Student: The target is a HicB family protein from Nonomuraea cavernae.

Target sequence: MTQQISVIIDVTRQDGYWNGIPRDTPGSGAGRTLAELEEELSAIMPLMLGCEPDEVELVYNYTGLPQEVRQDLERFRTLREQRDQIEESLRKIGSRVATRLKKEKVTDEDTGRLLGGLSRQRVGQLRAG

Starting binder: GLRKLSPEQQRRFLDAMFAIIERRVGPARRGEPDYPGFKRFYREQFERDLPVYRALVERNPEYRAEFEGLPRLFAE

This is the structural model for those sequences.
């Protein structure tokens, strides 16, 4: 059972590099890319907190970006989540339909036609989950 | 907090901190385009966290020479 300690990192950009400063703990990190920044902070924060790396969750807050950019990033993330939810719903509904119609002895070809033009192979994939 | 760390945990943190400073702002890095920005950043964070680092070095005196060299490193 893994307990997570969440550390909020305020991220700013200066002079062509990223800075990350934890809000409630000593320590900091920097990197030329966000990947470099994350690697440095992931190495030091568990040591600072006296715990294992998998017990720490770093939460990056990009306070150094313009507010309108932060708002657009949040809107983009939200829209992506909505798209993923719709895709998951289509998979679930499609699976139920494919399963039920198989019991009714409807061919996978006809089931695909009923689902809006899916191939028989895709119908089988939906049924398998 | 830092008061909860074992002596071994304290030393692992100090080793990691000094390794990061050497990697980013050691004298070998002085000619790199982003060296002034990294030096300023790490100096400012060192100053912010100075009471913590001072307490750790007091408990781990083998790190005193490295700790006392940081102001000179950041001034150059």
């Amino acid at each position: 059972m893994t307990q997570q300690i969440s550390v909020i990192i305020d991220v700013t950009r200066q002079d062509g590099y990223w800075n990350g400063i934890p809000r409630d703990t000593p320590g900091s990190g920097a990197g030329r890319t966000l990947a470099e920044l994350e690697e440095e902070l992931s190495a030091i924060m568990p040591l600072m907190l006296g715990c294992e790396p998998d017990e720490v969750e770093l939460v990056y807050n990009y306070t150094g970006l313009p507010q309108e950019v932060r708002q657009d990033l949040e809107r983009f993330r939200t829209l992506r989540e909505q798209r993923d939810q719709i895709e998951e719903s289509l998979r679930k509904i499609g699976s139920r339909v494919a399963t039920r119609l198989k019991k009714e002895k409807v061919t996978d070809e006809d089931t695909g036609r009923l689902l809006g033009g899916l191939s028989r192979q895709r119908v089988g994939q939906l049924r398998a989950g | 907090g830092l008061r909860k760390l074992s002596p071994e945990q304290q030393r692992r943190f100090l080793d990691a901190m000094f390794a990061i400073i050497e990697r980013r702002v050691g004298p070998a890095r002085r000619g790199e385009p982003d060296y002034p920005g990294f030096k300023r950043f790490y100096r400012e964070q060192f100053e912010r966290d100075l009471p913590v680092y001072r307490a750790l070095v007091e408990r781990n005196p083998e790190y005193r020479a490295e700790f006392e060299g940081l102001p000179r490193l950041f001034a150059e």

Tutor: All the structures and binding effects here are computed predictions, which only experiments could confirm.

Student: What happens on changing the binder's arginine 12 to glutamine and arginine 24 to serine?

Tutor: The design ranks far lower than the start, which remains the running best. In the binder's first helix, Arg12 rests against target Leu47, while Arg24 forms salt bridges with target Glu36 and Glu40 and a hydrogen bond to the backbone of Ala30. A short, neutral serine probably cannot replace those links, but the variant has no reliable placement, and either substitution could contribute.

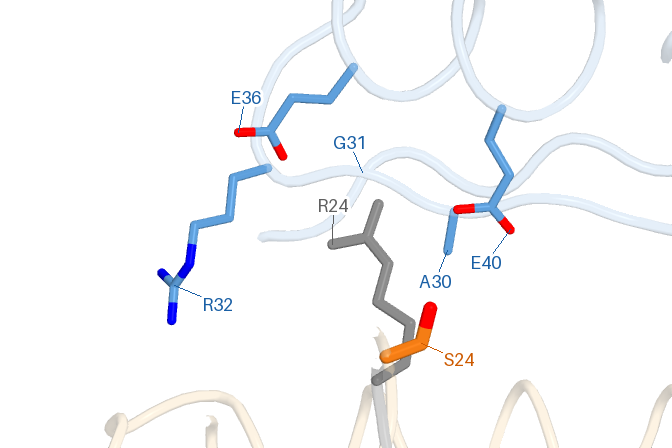
Arginine 24 to serine near target Ala30, Arg32, Glu36 and Glu40, with the old side chain gray, the new one orange and target residues blue. Each close-up shows one of several predicted models, with close polar atoms joined by dashes; the text follows the consensus of the predictions, so the two can differ.

Student: How about phenylalanine 41 to aspartate with glutamine 45 to leucine?

Tutor: That pair ranks lower. From the binder's second helix, Phe41 covers a target patch including Tyr17, Asn19, Ile21 and Ala30, and Gln45 touches target Ile21 and Ser28. Trading a broad ring for a small charged group plausibly spoils that fit, though the new arrangement is uncertain and the leucine may matter too.

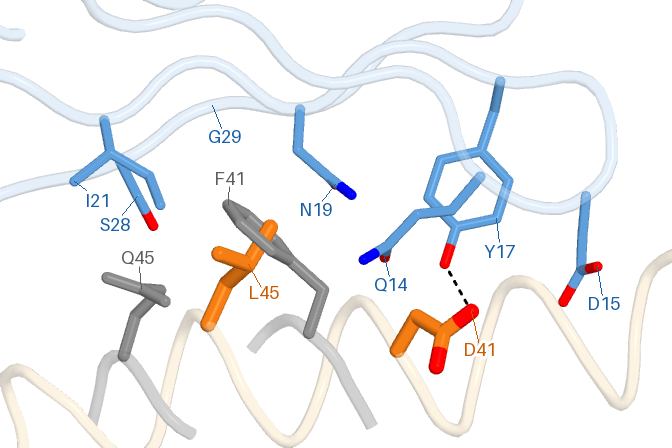
Phenylalanine 41 to aspartate and glutamine 45 to leucine, near target Tyr17, Asn19, Ile21 and Ser28.

Student: And phenylalanine 13 to methionine?

Tutor: It ranks higher and becomes the running best. Phe13, in the first helix, touches target Ile44, Leu47 and Met48, whereas Met13 meets Pro26 and Met48. Binder Tyr42 also gains a hydrogen bond to the backbone of target Ala30, although some packing elsewhere is lost. A flexible nonpolar chain may let the helices settle more comfortably than the rigid ring does.

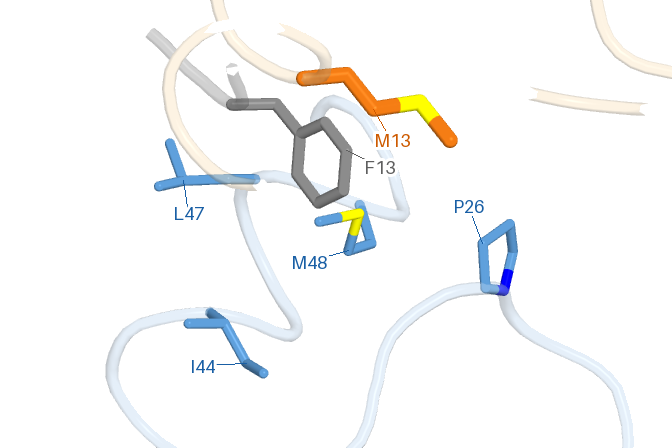
Phenylalanine 13 to methionine among target Pro26, Ile44, Leu47 and Met48.

Student: What about arginine 24 to threonine with tyrosine 42 to isoleucine?

Tutor: This ranks far lower than the Met13 design. Both original residues hydrogen bond to the backbone of target Ala30, and Arg24 also pairs with the target's glutamates. Threonine lacks the charge and isoleucine the hydroxyl, which may explain the drop, but there is no dependable model of the complex to check.

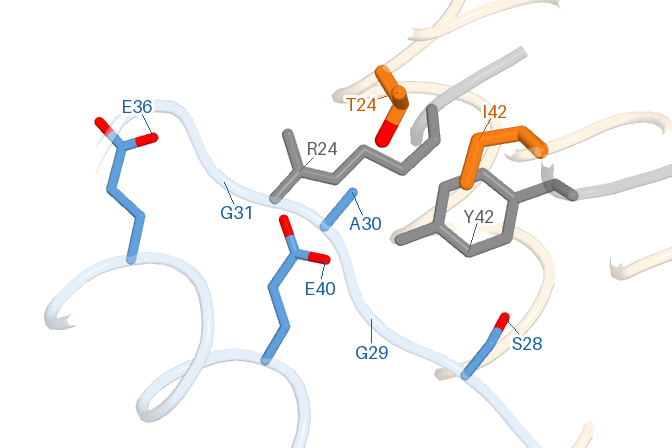
Arginine 24 to threonine and tyrosine 42 to isoleucine, near target Gly29, Ala30, Glu36 and Glu40.

Student: How do glutamine 9 to arginine and arginine 29 to glutamine fare?

Tutor: Together they rank lower. Binder Arg9 still touches target Gly50 but loses the glutamine's hydrogen bond to its backbone. In the binder's loop, Gln29 removes a positive charge near target Arg32 and makes no lasting contact. Any relief from repulsion seems outweighed, perhaps by the lost bond.

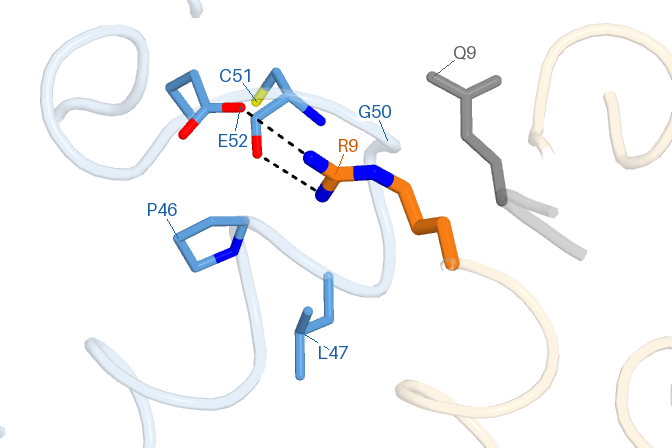
Glutamine 9 to arginine beside target Leu47, Gly50 and Cys51.

Student: Suppose the only substitution is arginine 24 to lysine.

Tutor: The rank is about the same, so Arg24 stays. Lysine keeps the salt bridges to target Glu36 and Glu40 and the bond to the Ala30 backbone. That suggests either long, positive side chain can serve this acidic patch.

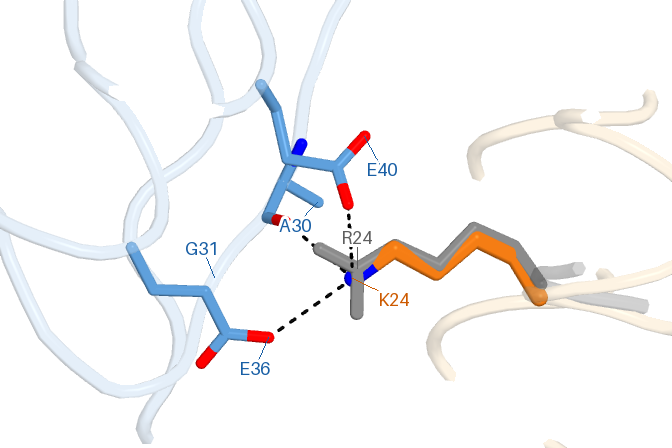
Arginine 24 to lysine beside target Ala30, Glu36 and Glu40.

Student: What comes of glutamine 9 to threonine plus tyrosine 53 to asparagine?

Tutor: The design ranks far lower and cannot be placed with confidence. Threonine may be too short to reach the backbone of target Gly50 as Gln9 does. Binder Tyr53 only grazes target Pro26, Gly27 and Met48, so the contacts do not readily explain so large a fall.

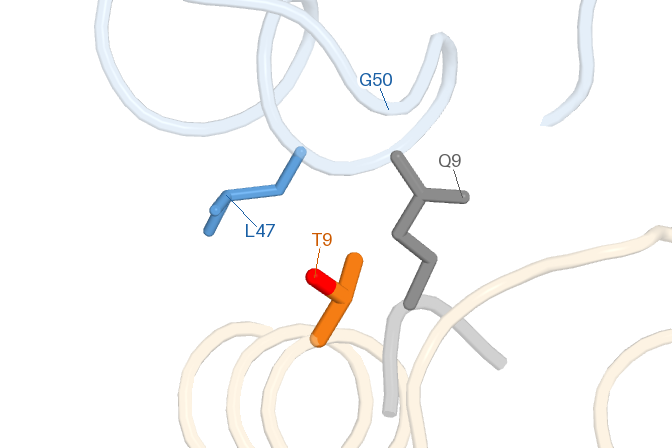
Glutamine 9 to threonine near target Leu47 and Gly50.

Student: And methionine 13 to phenylalanine with isoleucine 20 to aspartate?

Tutor: It ranks far lower, with no trustworthy bound structure. The starting binder has a defined interface with Phe13, which points to Asp20 as the larger problem. Binder Ile20 lies against target Ile44, and aspartate would put a negative charge by that nonpolar residue and near target Glu40.

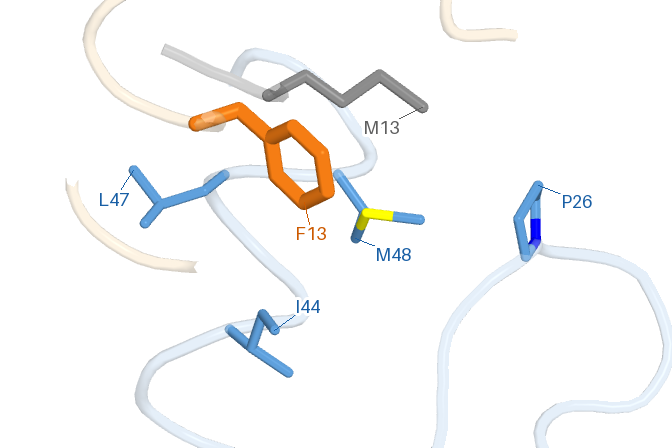
Methionine 13 to phenylalanine among target Pro26, Ile44, Leu47 and Met48.

Student: What if methionine 13 to phenylalanine comes with glutamate 32 to aspartate instead?

Tutor: That ranks lower than the running best. In the binder's loop, Asp32 forms a salt bridge with target Arg32, which Glu32 hardly reaches. Phe13 keeps target Met48 but exchanges Pro26 for Leu47. The decline fits the earlier preference for methionine, and the added salt bridge apparently does not compensate.

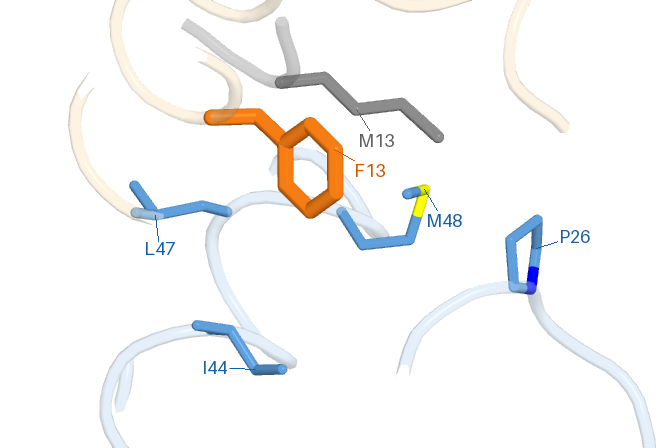
Methionine 13 to phenylalanine, with target Pro26, Ile44, Leu47 and Met48 drawn.

Student: How about aspartate 34 to tyrosine and arginine 48 to phenylalanine?

Tutor: The result ranks far lower. Binder Asp34 pairs with target Arg32, and binder Arg48 hydrogen bonds to the target backbone at Pro22, Thr25 and Gly27. The aromatic replacements cannot reproduce that chemistry, a likely cause, though where they would sit is unresolved.

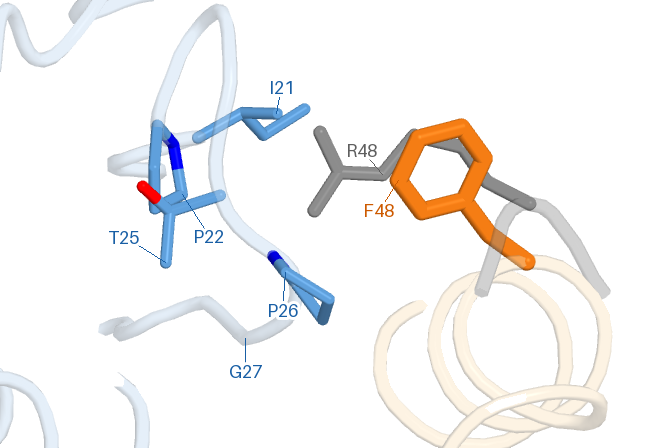
Arginine 48 to phenylalanine near target Pro22, Thr25 and Gly27.

Student: What do glutamine 45 to isoleucine and valine 52 to tyrosine do?

Tutor: The design ranks higher, and both join Met13 in the running best. Ile45 leaves target Ile21 to lie across Asn19, Ser28, Gly29 and Ala30, while Tyr52 keeps valine's contact with target Pro26 and adds Met48. The binder shifts, bringing Met13 against target Ile44 and Leu47 but giving up contacts such as the salt bridge from its Arg40 to target Asp15. Fuller packing probably outweighs those losses, though neither substitution can be credited alone.

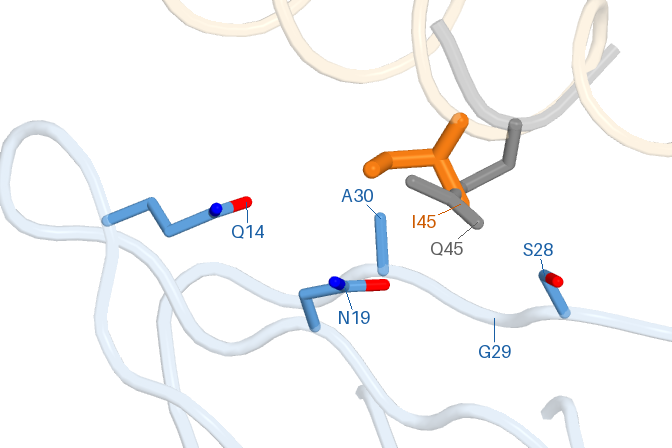
Glutamine 45 to isoleucine near target Asn19, Ser28, Gly29 and Ala30, with the old binder overlaid on the new pose.

Student: From there, what about isoleucine 45 to threonine and tyrosine 52 to leucine?

Tutor: They rank far lower. Thr45 hydrogen bonds to target Ser28 and touches Ile21, but loses Asn19, Gly29 and Ala30. Leu52 retains target Pro26 without Met48, and as the binder moves, Met13 leaves target Ile44 and Leu47. The Arg40 salt bridge returns, so packing appears to count for more here than these polar links.

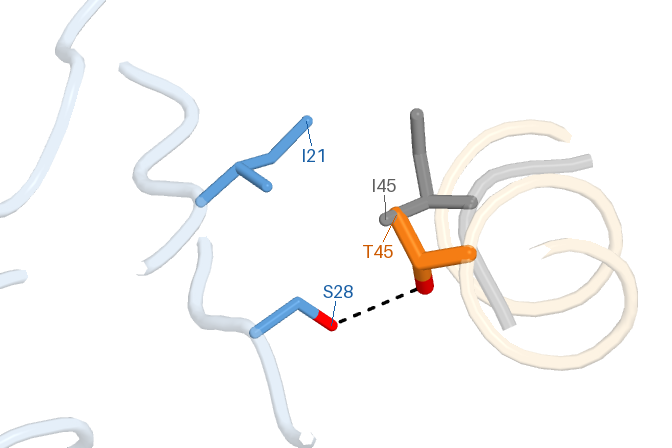
Isoleucine 45 to threonine near target Ile21 and Ser28, with the old binder overlaid on the new pose.

Student: And tyrosine 42 to valine by itself?

Tutor: That single substitution ranks far lower and leaves no convincing complex. In the running best, Tyr42 both leans on and hydrogen bonds to target Glu40. Valine has neither the reach nor the hydroxyl, and it suits helices less well, so any of these could contribute.

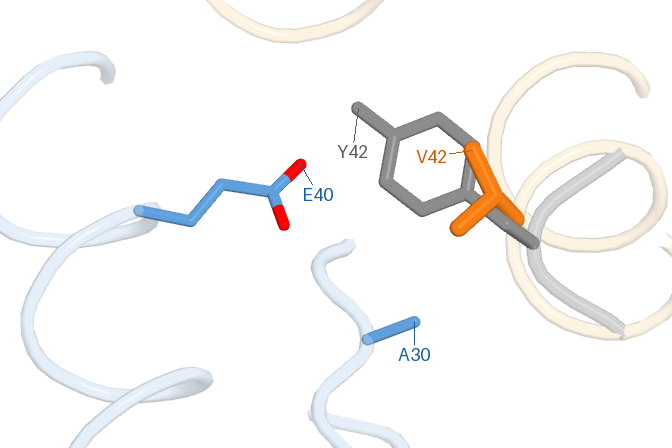
Tyrosine 42 to valine near target Ala30 and Glu40, with the variant overlaid on the earlier pose.

Student: Where does phenylalanine 41 to serine with isoleucine 45 to glutamine rank?

Tutor: Far lower. Phe41 now spans target Gln14, Tyr17, Trp18, Asn19 and Ala30, while Ser41 merely brushes Gln14 and Asp15. Gln45 hydrogen bonds to target Asn19 and Ser28 but loses Gly29 and Ala30, and binder Phe38 loses its backbone bond to target Tyr17. New hydrogen bonds seem a poor exchange for covering these strands.

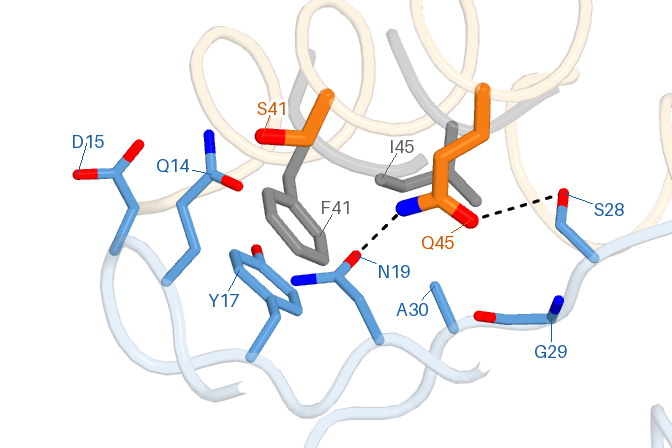
Phenylalanine 41 to serine and isoleucine 45 to glutamine, near target Gln14, Tyr17, Asn19 and Ser28.

Student: What about methionine 17 to arginine with arginine 24 to lysine?

Tutor: This ranks higher, and both are carried forward. Binder Met17 has no steady partner, but Arg17 forms a salt bridge with target Glu40. Lys24 keeps the links to target Glu40 and Ala30, and bonds to the backbone of Glu36 in place of that salt bridge. Since lysine alone makes little difference in an earlier design, Arg17 is the likelier source of the gain, although it is not tested separately.

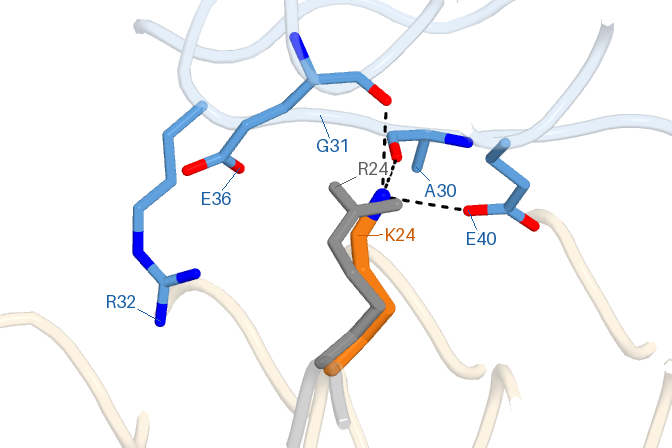
Arginine 24 to lysine near target Ala30, Arg32, Glu36 and Glu40.

Student: And phenylalanine 41 to tyrosine?

Tutor: It ranks about level, so the running best keeps Phe41. Tyrosine covers the same target residues and adds hydrogen bonds to Asn19. Nearby contacts rearrange, with binder Asp34 trading its salt bridge to target Arg32 for a hydrogen bond to Tyr17. Gains and losses may cancel, with the ring doing the main work.

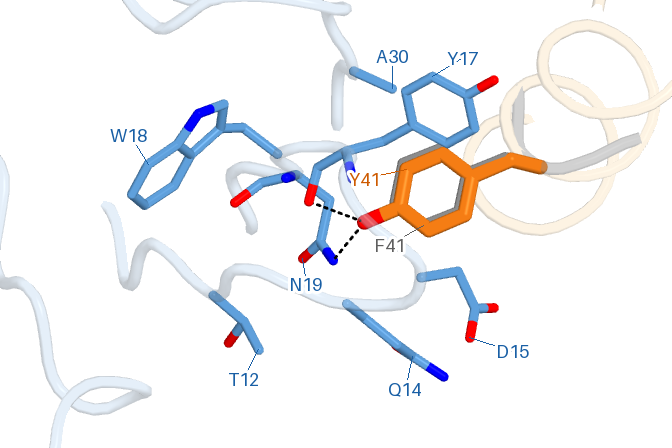
Phenylalanine 41 to tyrosine against target Gln14, Tyr17, Trp18, Asn19 and Ala30.

Student: Which design is best overall?

Tutor: The one carrying Met13, Arg17, Lys24, Ile45 and Tyr52. It ranks far higher than the start, and its interface is predicted with confidence.

Final binder: GLRKLSPEQQRRMLDARFAIIERKVGPARRGEPDYPGFKRFYREIFERDLPYYRALVERNPEYRAEFEGLPRLFAE

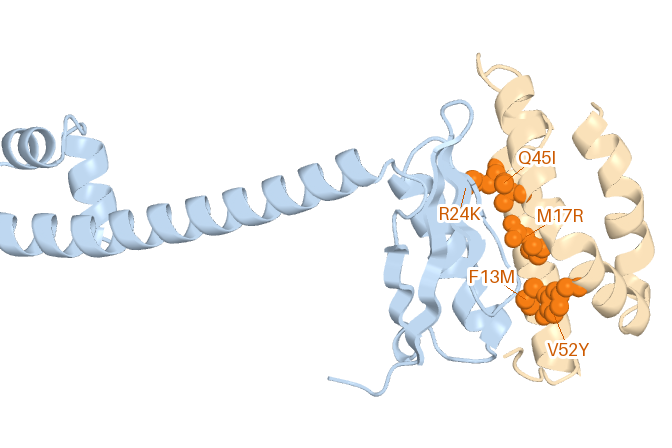
The whole final complex, with the target pale blue, the binder pale orange and side chains that differ from the start as orange spheres.

Student: So what does this target want from a binder?

Tutor: The predictions favor nonpolar packing over target Pro26, Ile44, Leu47 and Met48, supplied by the binder's flexible Met13, its Ile20 and the large ring of Tyr52. Across the target's strands, they favor an aromatic ring at binder position 41 with isoleucine at 45. Around target Glu36 and Glu40, they favor long positive side chains at binder positions 17 and 24, together with Tyr42. The best design also retains Gln9, Asp34, Arg48 and Tyr53, though the evidence for those comes only from paired substitutions.

The rankings argue against aspartate at binder position 20 and valine at 42 and, less directly, against short neutral residues at 24, small polar or charged ones at 41, and giving up packing at 45 and 52 for extra hydrogen bonds.